User: What surface does this nanobody cover on its target, the DPS protein from Herelleviridae sp.?

Target: MHVHTGLSTEEEDKSAKLLNSLLADHFTLLLKTWQFHWNVVGDSFGSYHEAMLKLYEAEIERVDDVAERIRALGKRPLGSMDAMLTSTTILEFSMGEKVPEALKMWEIIRDDWDHVIQRIREIHGQIPEKDLATLNFLEDMIEAMEKEAWMNRSYTATSSQV

Starting nanobody: QVQLQESGGGLVQAGGSLRLSCAASGRSLDGFLVGWFRKAPGKEREFVAAIYVFRGKTYYADSVKGRFAFSRDNAKNTVYLQMNSLKPEDTAVYYCVATRKISDDLSDLSLYPYWGQGTQVTVSS

Predicted complex (target, then binder):
């Protein structure tokens, strides 16, 4: 479907393809952070559980926001687990026999946020210059996620200097 | 689906070096954790090392830290494991492995659905 808002079909297709790869990354982050929220244990459980809740709720919103930006371009977002897994650059987390320590969960979250921020920058550099709305959308997302990345890193800081 | 092909094994004297290659076809390795396991006669398969290709983040078994190092050639969809200061106990068949998953136990064989055929490394003396 072509919309008549001032972009060519080729520009719409390029933006949508790039956004679909980002959609898959956010969907994978959603599951990982939600899984950690379900399973986190330890003496800081209350604060960790709540912090992870805020992160996966932000990812729900980002998944929806990316999908709707794709729709605004007149294109269809990915809509199956298989398509998400094929497109994502994020590693899924495989829970072993024991729940990992909360520090390990936070290290994974830290690394994944850094990963997606780099992905957004790479995608941004490929978006057609005339797709101003997609460029702005991605810039706003980087700003929000960099703030979260700082907060996430703080859970991995060397507070264990005892 | 990804298919993995190892190369670079062989015979070397203790203290020597070898470079293993793992070339992939079917899919880009950027979305994968790629690693090596080894099997010596009479022993179980043992985790050696892994790399999260996109991030360049590496993981090494304690027995190989400081001696083994990863590098990659994205254009050839290939990762390399440089093995230095080889010891007789490094003698094994080395298998390239790949997965789309991370875990707190990278030595778990079930983490890795994709395996190469194996390449023999023999360290004499």
């Amino acid at each position: 479907m072509h919309v008549h808002t001032g972009l060519s079909t080729e520009e719409e297709d390029k933006s949508a393809k790039l956004l679909n790869s980002l959609l898959a990354d956010h969907f994978t982050l959603l599951l990982k952070t939600w899984q950690f929220h379900w399973n986190v244990v330890g003496d800081s459980f209350g604060s960790y559980h709540e912090a992870m809740l805020k992160l996966y709720e932000a990812e729900i919103e980002r998944v929806d926001d990316v999908a709707e930006r794709i729709r605004a371009l007149g294109k269809r977002p990915l809509g199956s687990m298989d398509a998400m897994l094929t497109s994502t650059t994020i590693l899924e987390f495989s829970m072993g026999e024991k729940v990992p320590e909360a520090l390990k969960m936070w290290e994974i979250i830290r690394d994944d946020w850094d990963h997606v921020i780099q992905r957004i920058r790479e995608i941004h550099g490929q978006i057609p210059e005339k797709d101003l709305a997609t460029l702005n959308f991605l810039e706003d997302m980087i700003e929000a996620m960099e703030k979260e990345a700082w907060m996430n890193r703080s859970y991995t800081a060397t507070s264990s200097q005892v | 689906q990804v298919q993995l092909q190892e190369s670079g094994g062989g015979l070397v004297q203790a203290g020597g070096s070898l470079r293993l290659s793992c070339a992939a076809s079917g899919r880009s390795l950027d979305g994968f954790l790629v690693g090596w396991f080894r099997k010596a006669p009479g022993k179980e398969r043992e985790f050696v090392a892994a790399i999260y290709v996109f991030r360049g983040k590496t993981y090494y078994a304690d027995s190989v830290k400081g001696r083994f190092a990863f590098s990659r050639d994205n254009a050839k969809n290939t990762v390399y494991l440089q093995m230095n200061s080889l010891k007789p106990e490094d003698t094994a068949v080395y298998y390239c492995v790949a997965t789309r998953k991370i875990s707190d136990d990278l030595s778990d064989l079930s983490l890795y659905p994709y395996w190469g055929q194996g390449t023999q490394v023999t360290v004499s003396s």

Advisor: It covers an extended loop and the neighboring helices. All structures and binding outcomes here are computed predictions, with no assay behind them. Numbering is sequential along each chain, not by an antibody scheme. Each trial mutates the reference, the best nanobody so far.

User: If Lys101Ser in CDR3 were built, would it outbind the starting design?

Advisor: Probably not; they are predicted to be even, so the reference stays. Lysine rests against target Ser94, while serine only grazes that loop, suggesting the long side chain adds little.

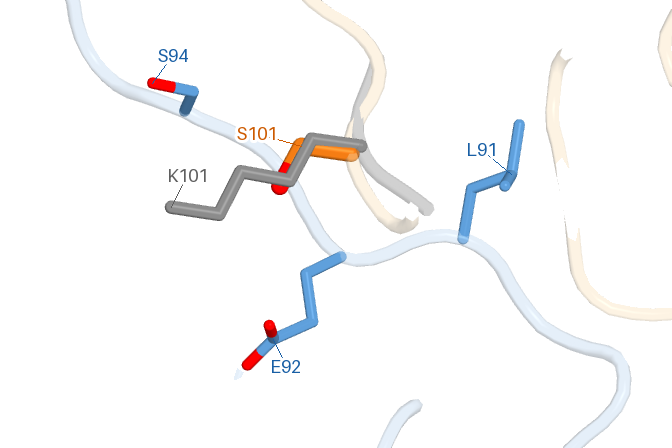
Lys101Ser, with the old side chain gray, the new one orange, and target Leu91, Glu92 and Ser94 blue. Only one of the repeated predictions is pictured each time, with dashes for its possible hydrogen bonds; some don't hold up in repeat predictions, and the text doesn't count them.

User: Is Arg27Ser/Phe54His/Arg100Ile/Leu111Tyr an upgrade?

Advisor: No, it is a large predicted downgrade, with no reliable placement on the target. It removes two arginines that hydrogen-bond to the target backbone and a phenyl ring lying against target His115, Arg119 and Glu122. No single mutation can be blamed.

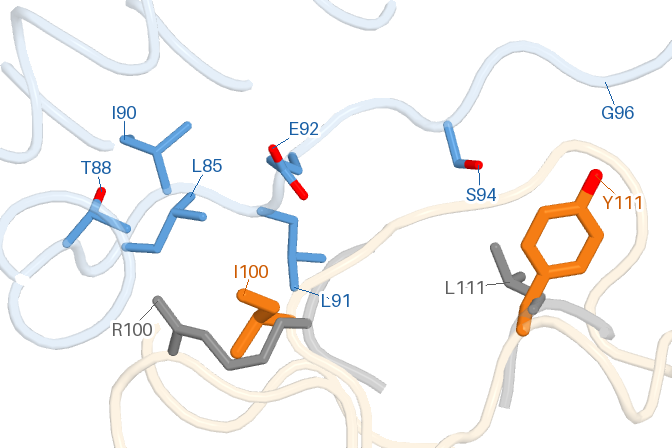
Arg100Ile and Leu111Tyr, with target Leu85, Thr88, Glu92 and Ser94.

User: Is Arg100Leu likely to harm binding?

Advisor: Yes, harm is predicted. In CDR3, leucine touches target Leu85 and keeps the backbone pairing with Glu92. Its side chain cannot make arginine's hydrogen bonds to the Leu85 and Thr88 backbone, which probably explains the loss.

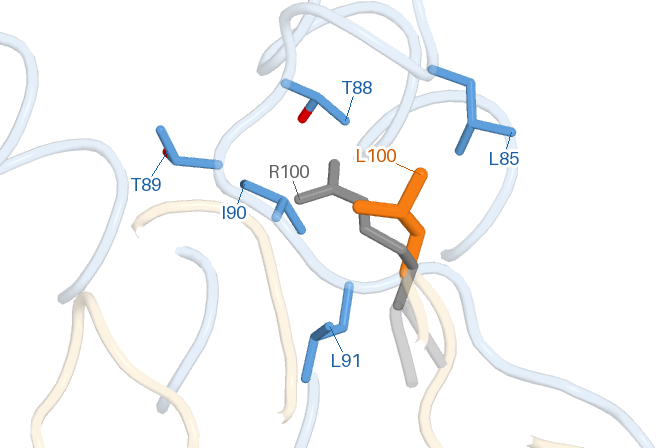
Arg100Leu, with target Leu85, Thr88 and Leu91.

User: Would Leu33Trp in CDR1 beat the reference?

Advisor: Probably not; it is predicted to fall far short. Leucine makes a hydrophobic contact with target Leu91. Tryptophan may be too bulky there, though the variant has no trustworthy bound structure to inspect.

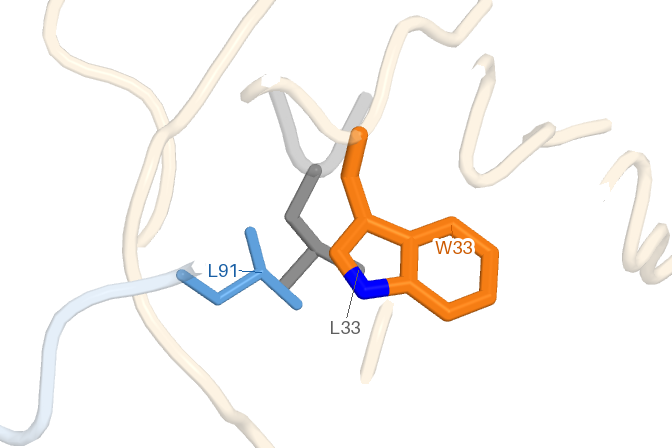
Leu33Trp, with target Leu91.

User: Is Arg27Thr/Gly31Asp/Tyr52His/Ile102Ala a step up?

Advisor: No, predicted binding drops sharply, and the docking is uncertain. Binder Tyr52 and Ile102 both lie against target Leu91, so shrinking them may uncover it, while Asp31 adds charge nearby. These effects cannot be separated.

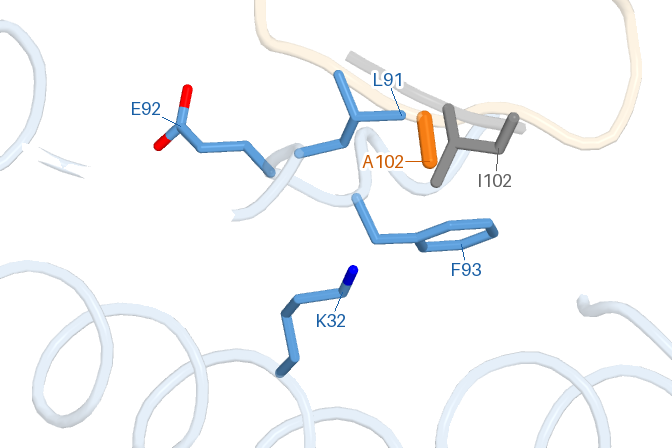
Ile102Ala, with target Leu91, Glu92 and Phe93.

User: Is Ile102Phe likely to hurt?

Advisor: No, it is predicted to be neutral and is not kept. This CDR3 residue retains its contacts with target Leu91 and Phe93 and its backbone bonds to Glu92 and Ser94. The ring also reaches target Ile108, without evident benefit.

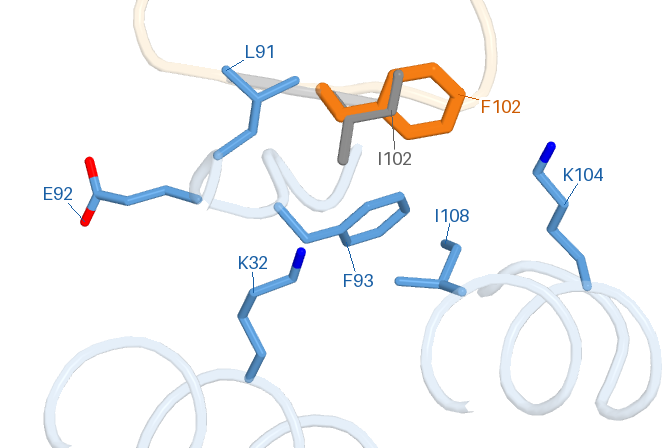
Ile102Phe, with target Leu91, Phe93 and Ile108.

User: Would Arg27Thr alone bind better than the reference?

Advisor: Yes, it is expected to, and it becomes the reference. CDR1 gives up its hydrogen bond to the backbone of target Thr86. Binder Phe54 gains contact with target Thr89, and binder Arg100 settles against target Leu85 but loses its bond to Thr88. These exchanges do not clearly explain the gain.

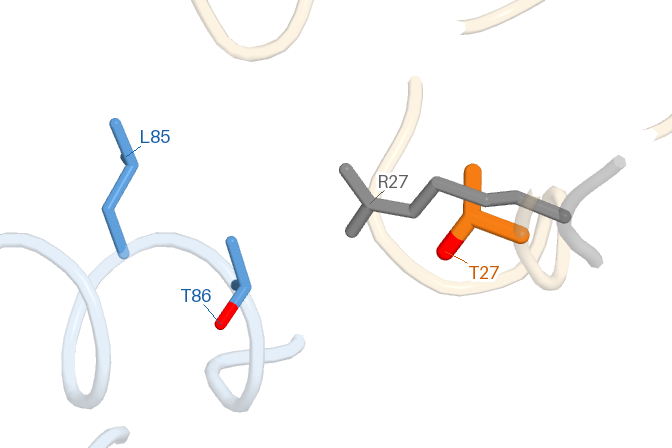
Arg27Thr, with target Leu85 and Thr86.

User: Is Leu33Phe an upgrade?

Advisor: No, it is a steep predicted downgrade. The ring still meets target Leu91, but binder Phe54 loses contact with target Thr89. As with tryptophan, the likely problem is aromatic bulk in a space that suits leucine.

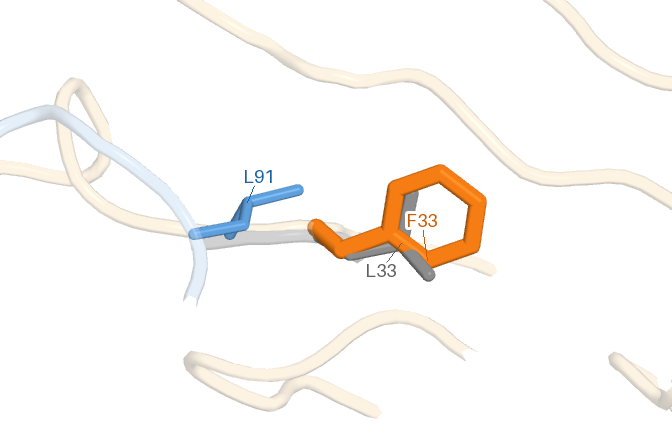
Leu33Phe, with target Leu91.

User: Is Leu33Ile/Phe54Ile/Arg100Val/Asp104Ile likely to be harmful?

Advisor: Yes, severely so in the prediction, which finds no dependable binding mode. Beta-branched side chains enter all three CDRs, possibly disturbing the fit against target Leu91 and His115, and valine cannot supply arginine's hydrogen bond to target Leu85. Their individual roles are unresolved.

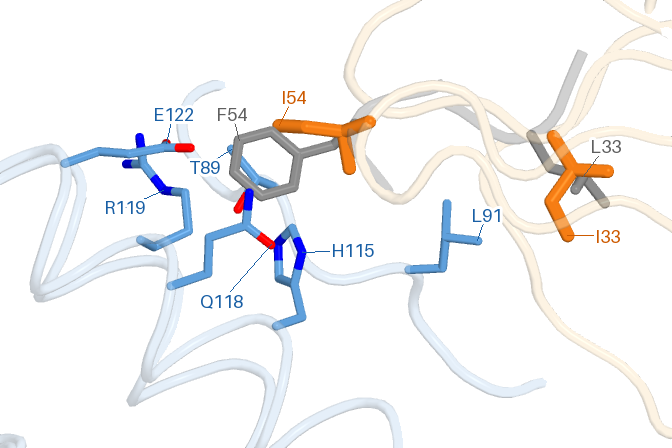
Phe54Ile and Leu33Ile, with target Leu91, His115 and Arg119.

User: Would a nanobody carrying Asp104Leu beat the reference?

Advisor: Most likely; predicted binding improves, and the mutation is carried forward. In CDR3, aspartate touches target Pro100, whereas leucine lies against both Pro100 and Lys104. A nonpolar side chain plausibly suits the proline ring and lysine's hydrocarbon stem. A possible repulsion between binder Lys57 and target Arg110 also disappears.

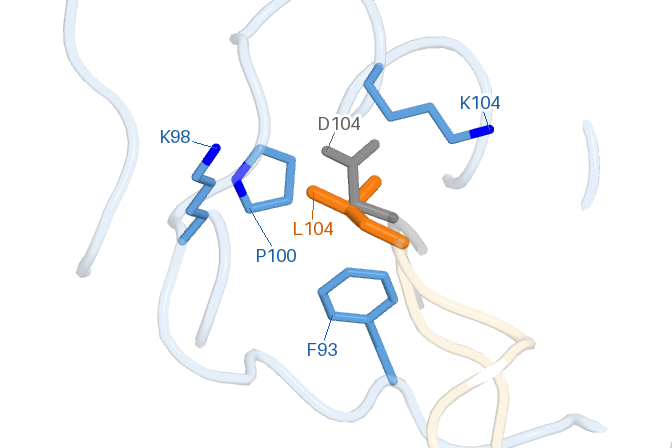
Asp104Leu, with target Phe93, Pro100 and Lys104.

User: Is Ser103His, next door, an improvement?

Advisor: No, it is a predicted step down. Histidine keeps serine's contact with target Ser94 and adds Gly96, while binder Ile102 gains target Phe93. The added contacts leave the decline unexplained.

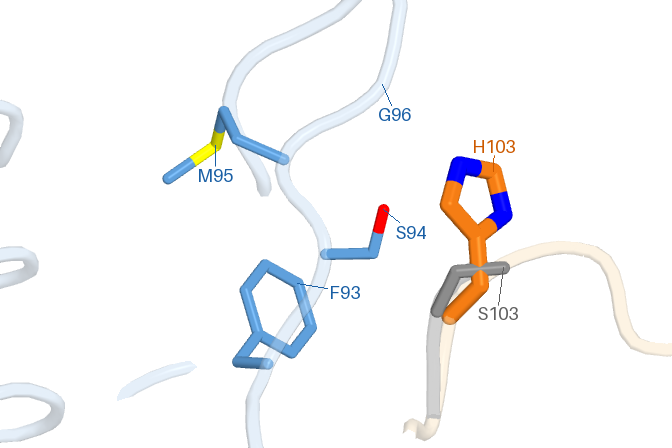
Ser103His, with target Phe93, Ser94 and Gly96.

User: Would Phe32Tyr/Leu33Asp/Ile102Glu/Leu104Glu damage binding?

Advisor: Yes, heavy damage is predicted, and no convincing complex emerges. Three hydrophobic side chains that cover target Leu91 and Pro100 become acidic. Burying those charges is probably costly, though no mutation is isolated.

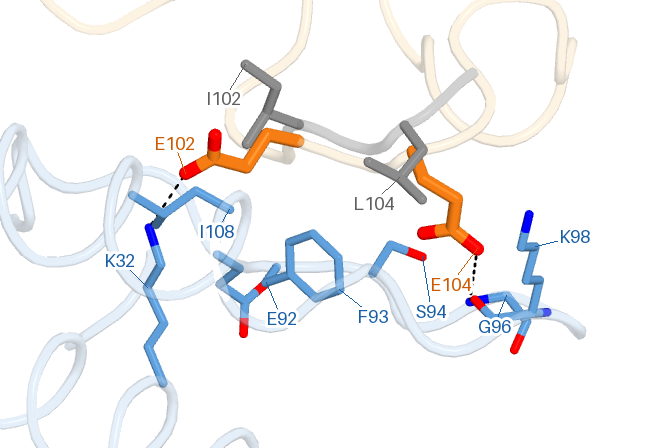
Ile102Glu and Leu104Glu, with target Glu92, Phe93 and Ser94.

User: Would Lys101Ser beat the current reference, which carries Thr27 and Leu104?

Advisor: Yes, it is predicted to, and it becomes the reference. Serine again only brushes target Ser94, where lysine rests. In CDR2, Arg55 trades a hydrogen bond to the backbone of target Asp111 for a salt bridge with Asp112 and a hydrogen bond to His115. That shift may be why a previously neutral mutation helps here.

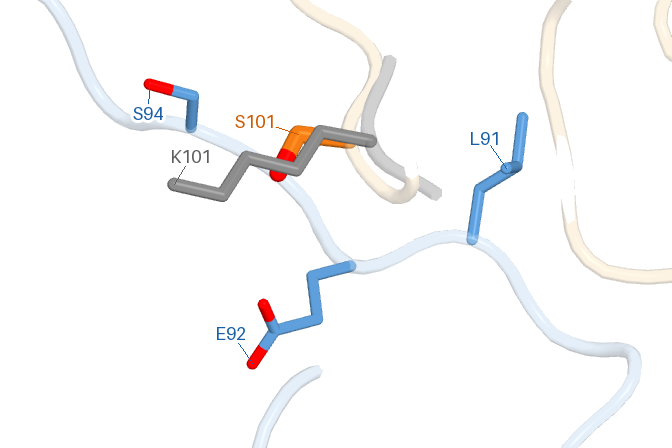
Lys101Ser, with target Leu91, Glu92 and Ser94.

User: Is Arg100Gln an upgrade?

Advisor: No, it is a predicted downgrade. Glutamine preserves the hydrogen bonds to target Leu85 and Glu92 but loses contact with Thr86. Binder Arg55 also loses its bonds to target Asp112 and His115, which may outweigh a new one between binder Ser101 and target Glu92.

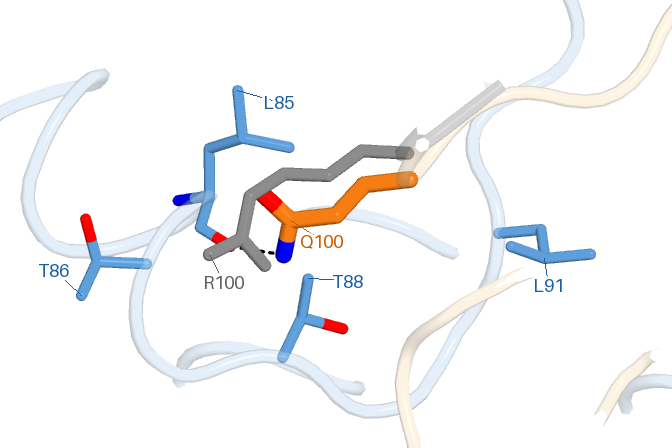
Arg100Gln, with target Leu85, Thr86 and Thr88.

User: Is Thr27Arg/Tyr52Glu/Thr99Ser/Arg100Gln likely to be harmful?

Advisor: No, it is predicted to be beneficial, and all four are kept. The restored Arg27 touches target Thr86 and hydrogen-bonds to its backbone, perhaps covering the contact that Gln100 gives up. In CDR2, Glu52 stays against target Leu91 but loses tyrosine's hydrogen bonds, while Phe54 exchanges target Thr89 for Gln118 and Glu122. Binder Ser99, like threonine, only skims target Leu91. The credit belongs to the combination.

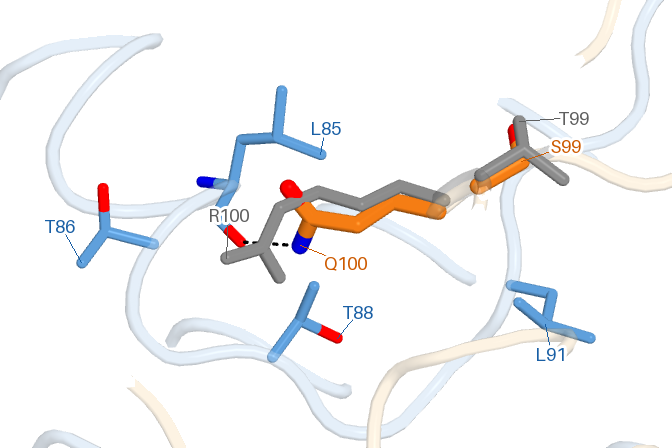
Arg100Gln and Thr99Ser, with target Leu85, Thr86 and Leu91.

User: Would Gly56Arg in CDR2 outbind the reference?

Advisor: Probably not; the predictions are level, so the reference stands. Neither residue makes lasting contact with the target. Binder Arg55 switches its salt bridge from target Asp112 to Asp111, apparently an even trade.

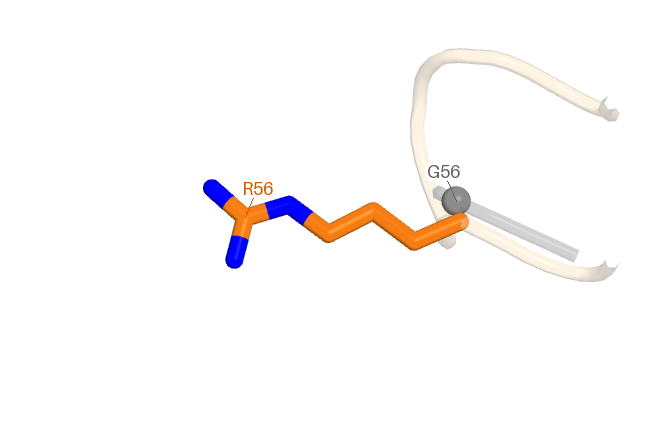
Gly56Arg, with no target residue close enough to draw.

User: Which design is best overall?

Advisor: The one carrying Tyr52Glu/Thr99Ser/Arg100Gln/Lys101Ser/Asp104Leu, with position 27 back to arginine. It is predicted to bind far better than the start, with a confidently modelled interface.

Final nanobody: QVQLQESGGGLVQAGGSLRLSCAASGRSLDGFLVGWFRKAPGKEREFVAAIEVFRGKTYYADSVKGRFAFSRDNAKNTVYLQMNSLKPEDTAVYYCVASQSISLDLSDLSLYPYWGQGTQVTVSS

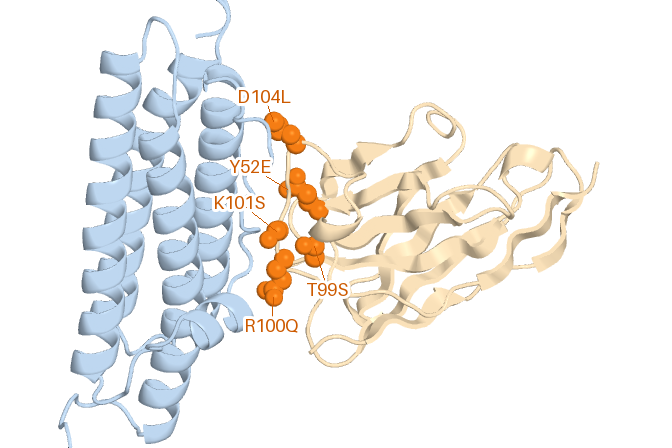
The final complex, with the target pale blue, the binder pale orange and side chains that differ from the start as orange spheres.

User: What does this target want from a binder?

Advisor: The predictions favor hydrophobic cover for target Leu91, from binder Leu33 and either isoleucine or phenylalanine at 102, plus binder Leu104 against target Pro100 and Lys104. They retain backbone pairing between CDR3 and target Glu92 and Ser94, with small serines at binder 101 and 103.

At binder 100 they favor a hydrogen-bond donor for the backbone of target Leu85: arginine, or glutamine in the company of Arg27, Glu52 and Ser99. In CDR2, aromatic Phe54 covers the helix around target His115, and positive Arg55 meets its aspartates.

They argue against aromatics at binder 33, leucine at 100, histidine at 103, and combinations that make the hydrophobic contacts at 33, 102 and 104 acidic.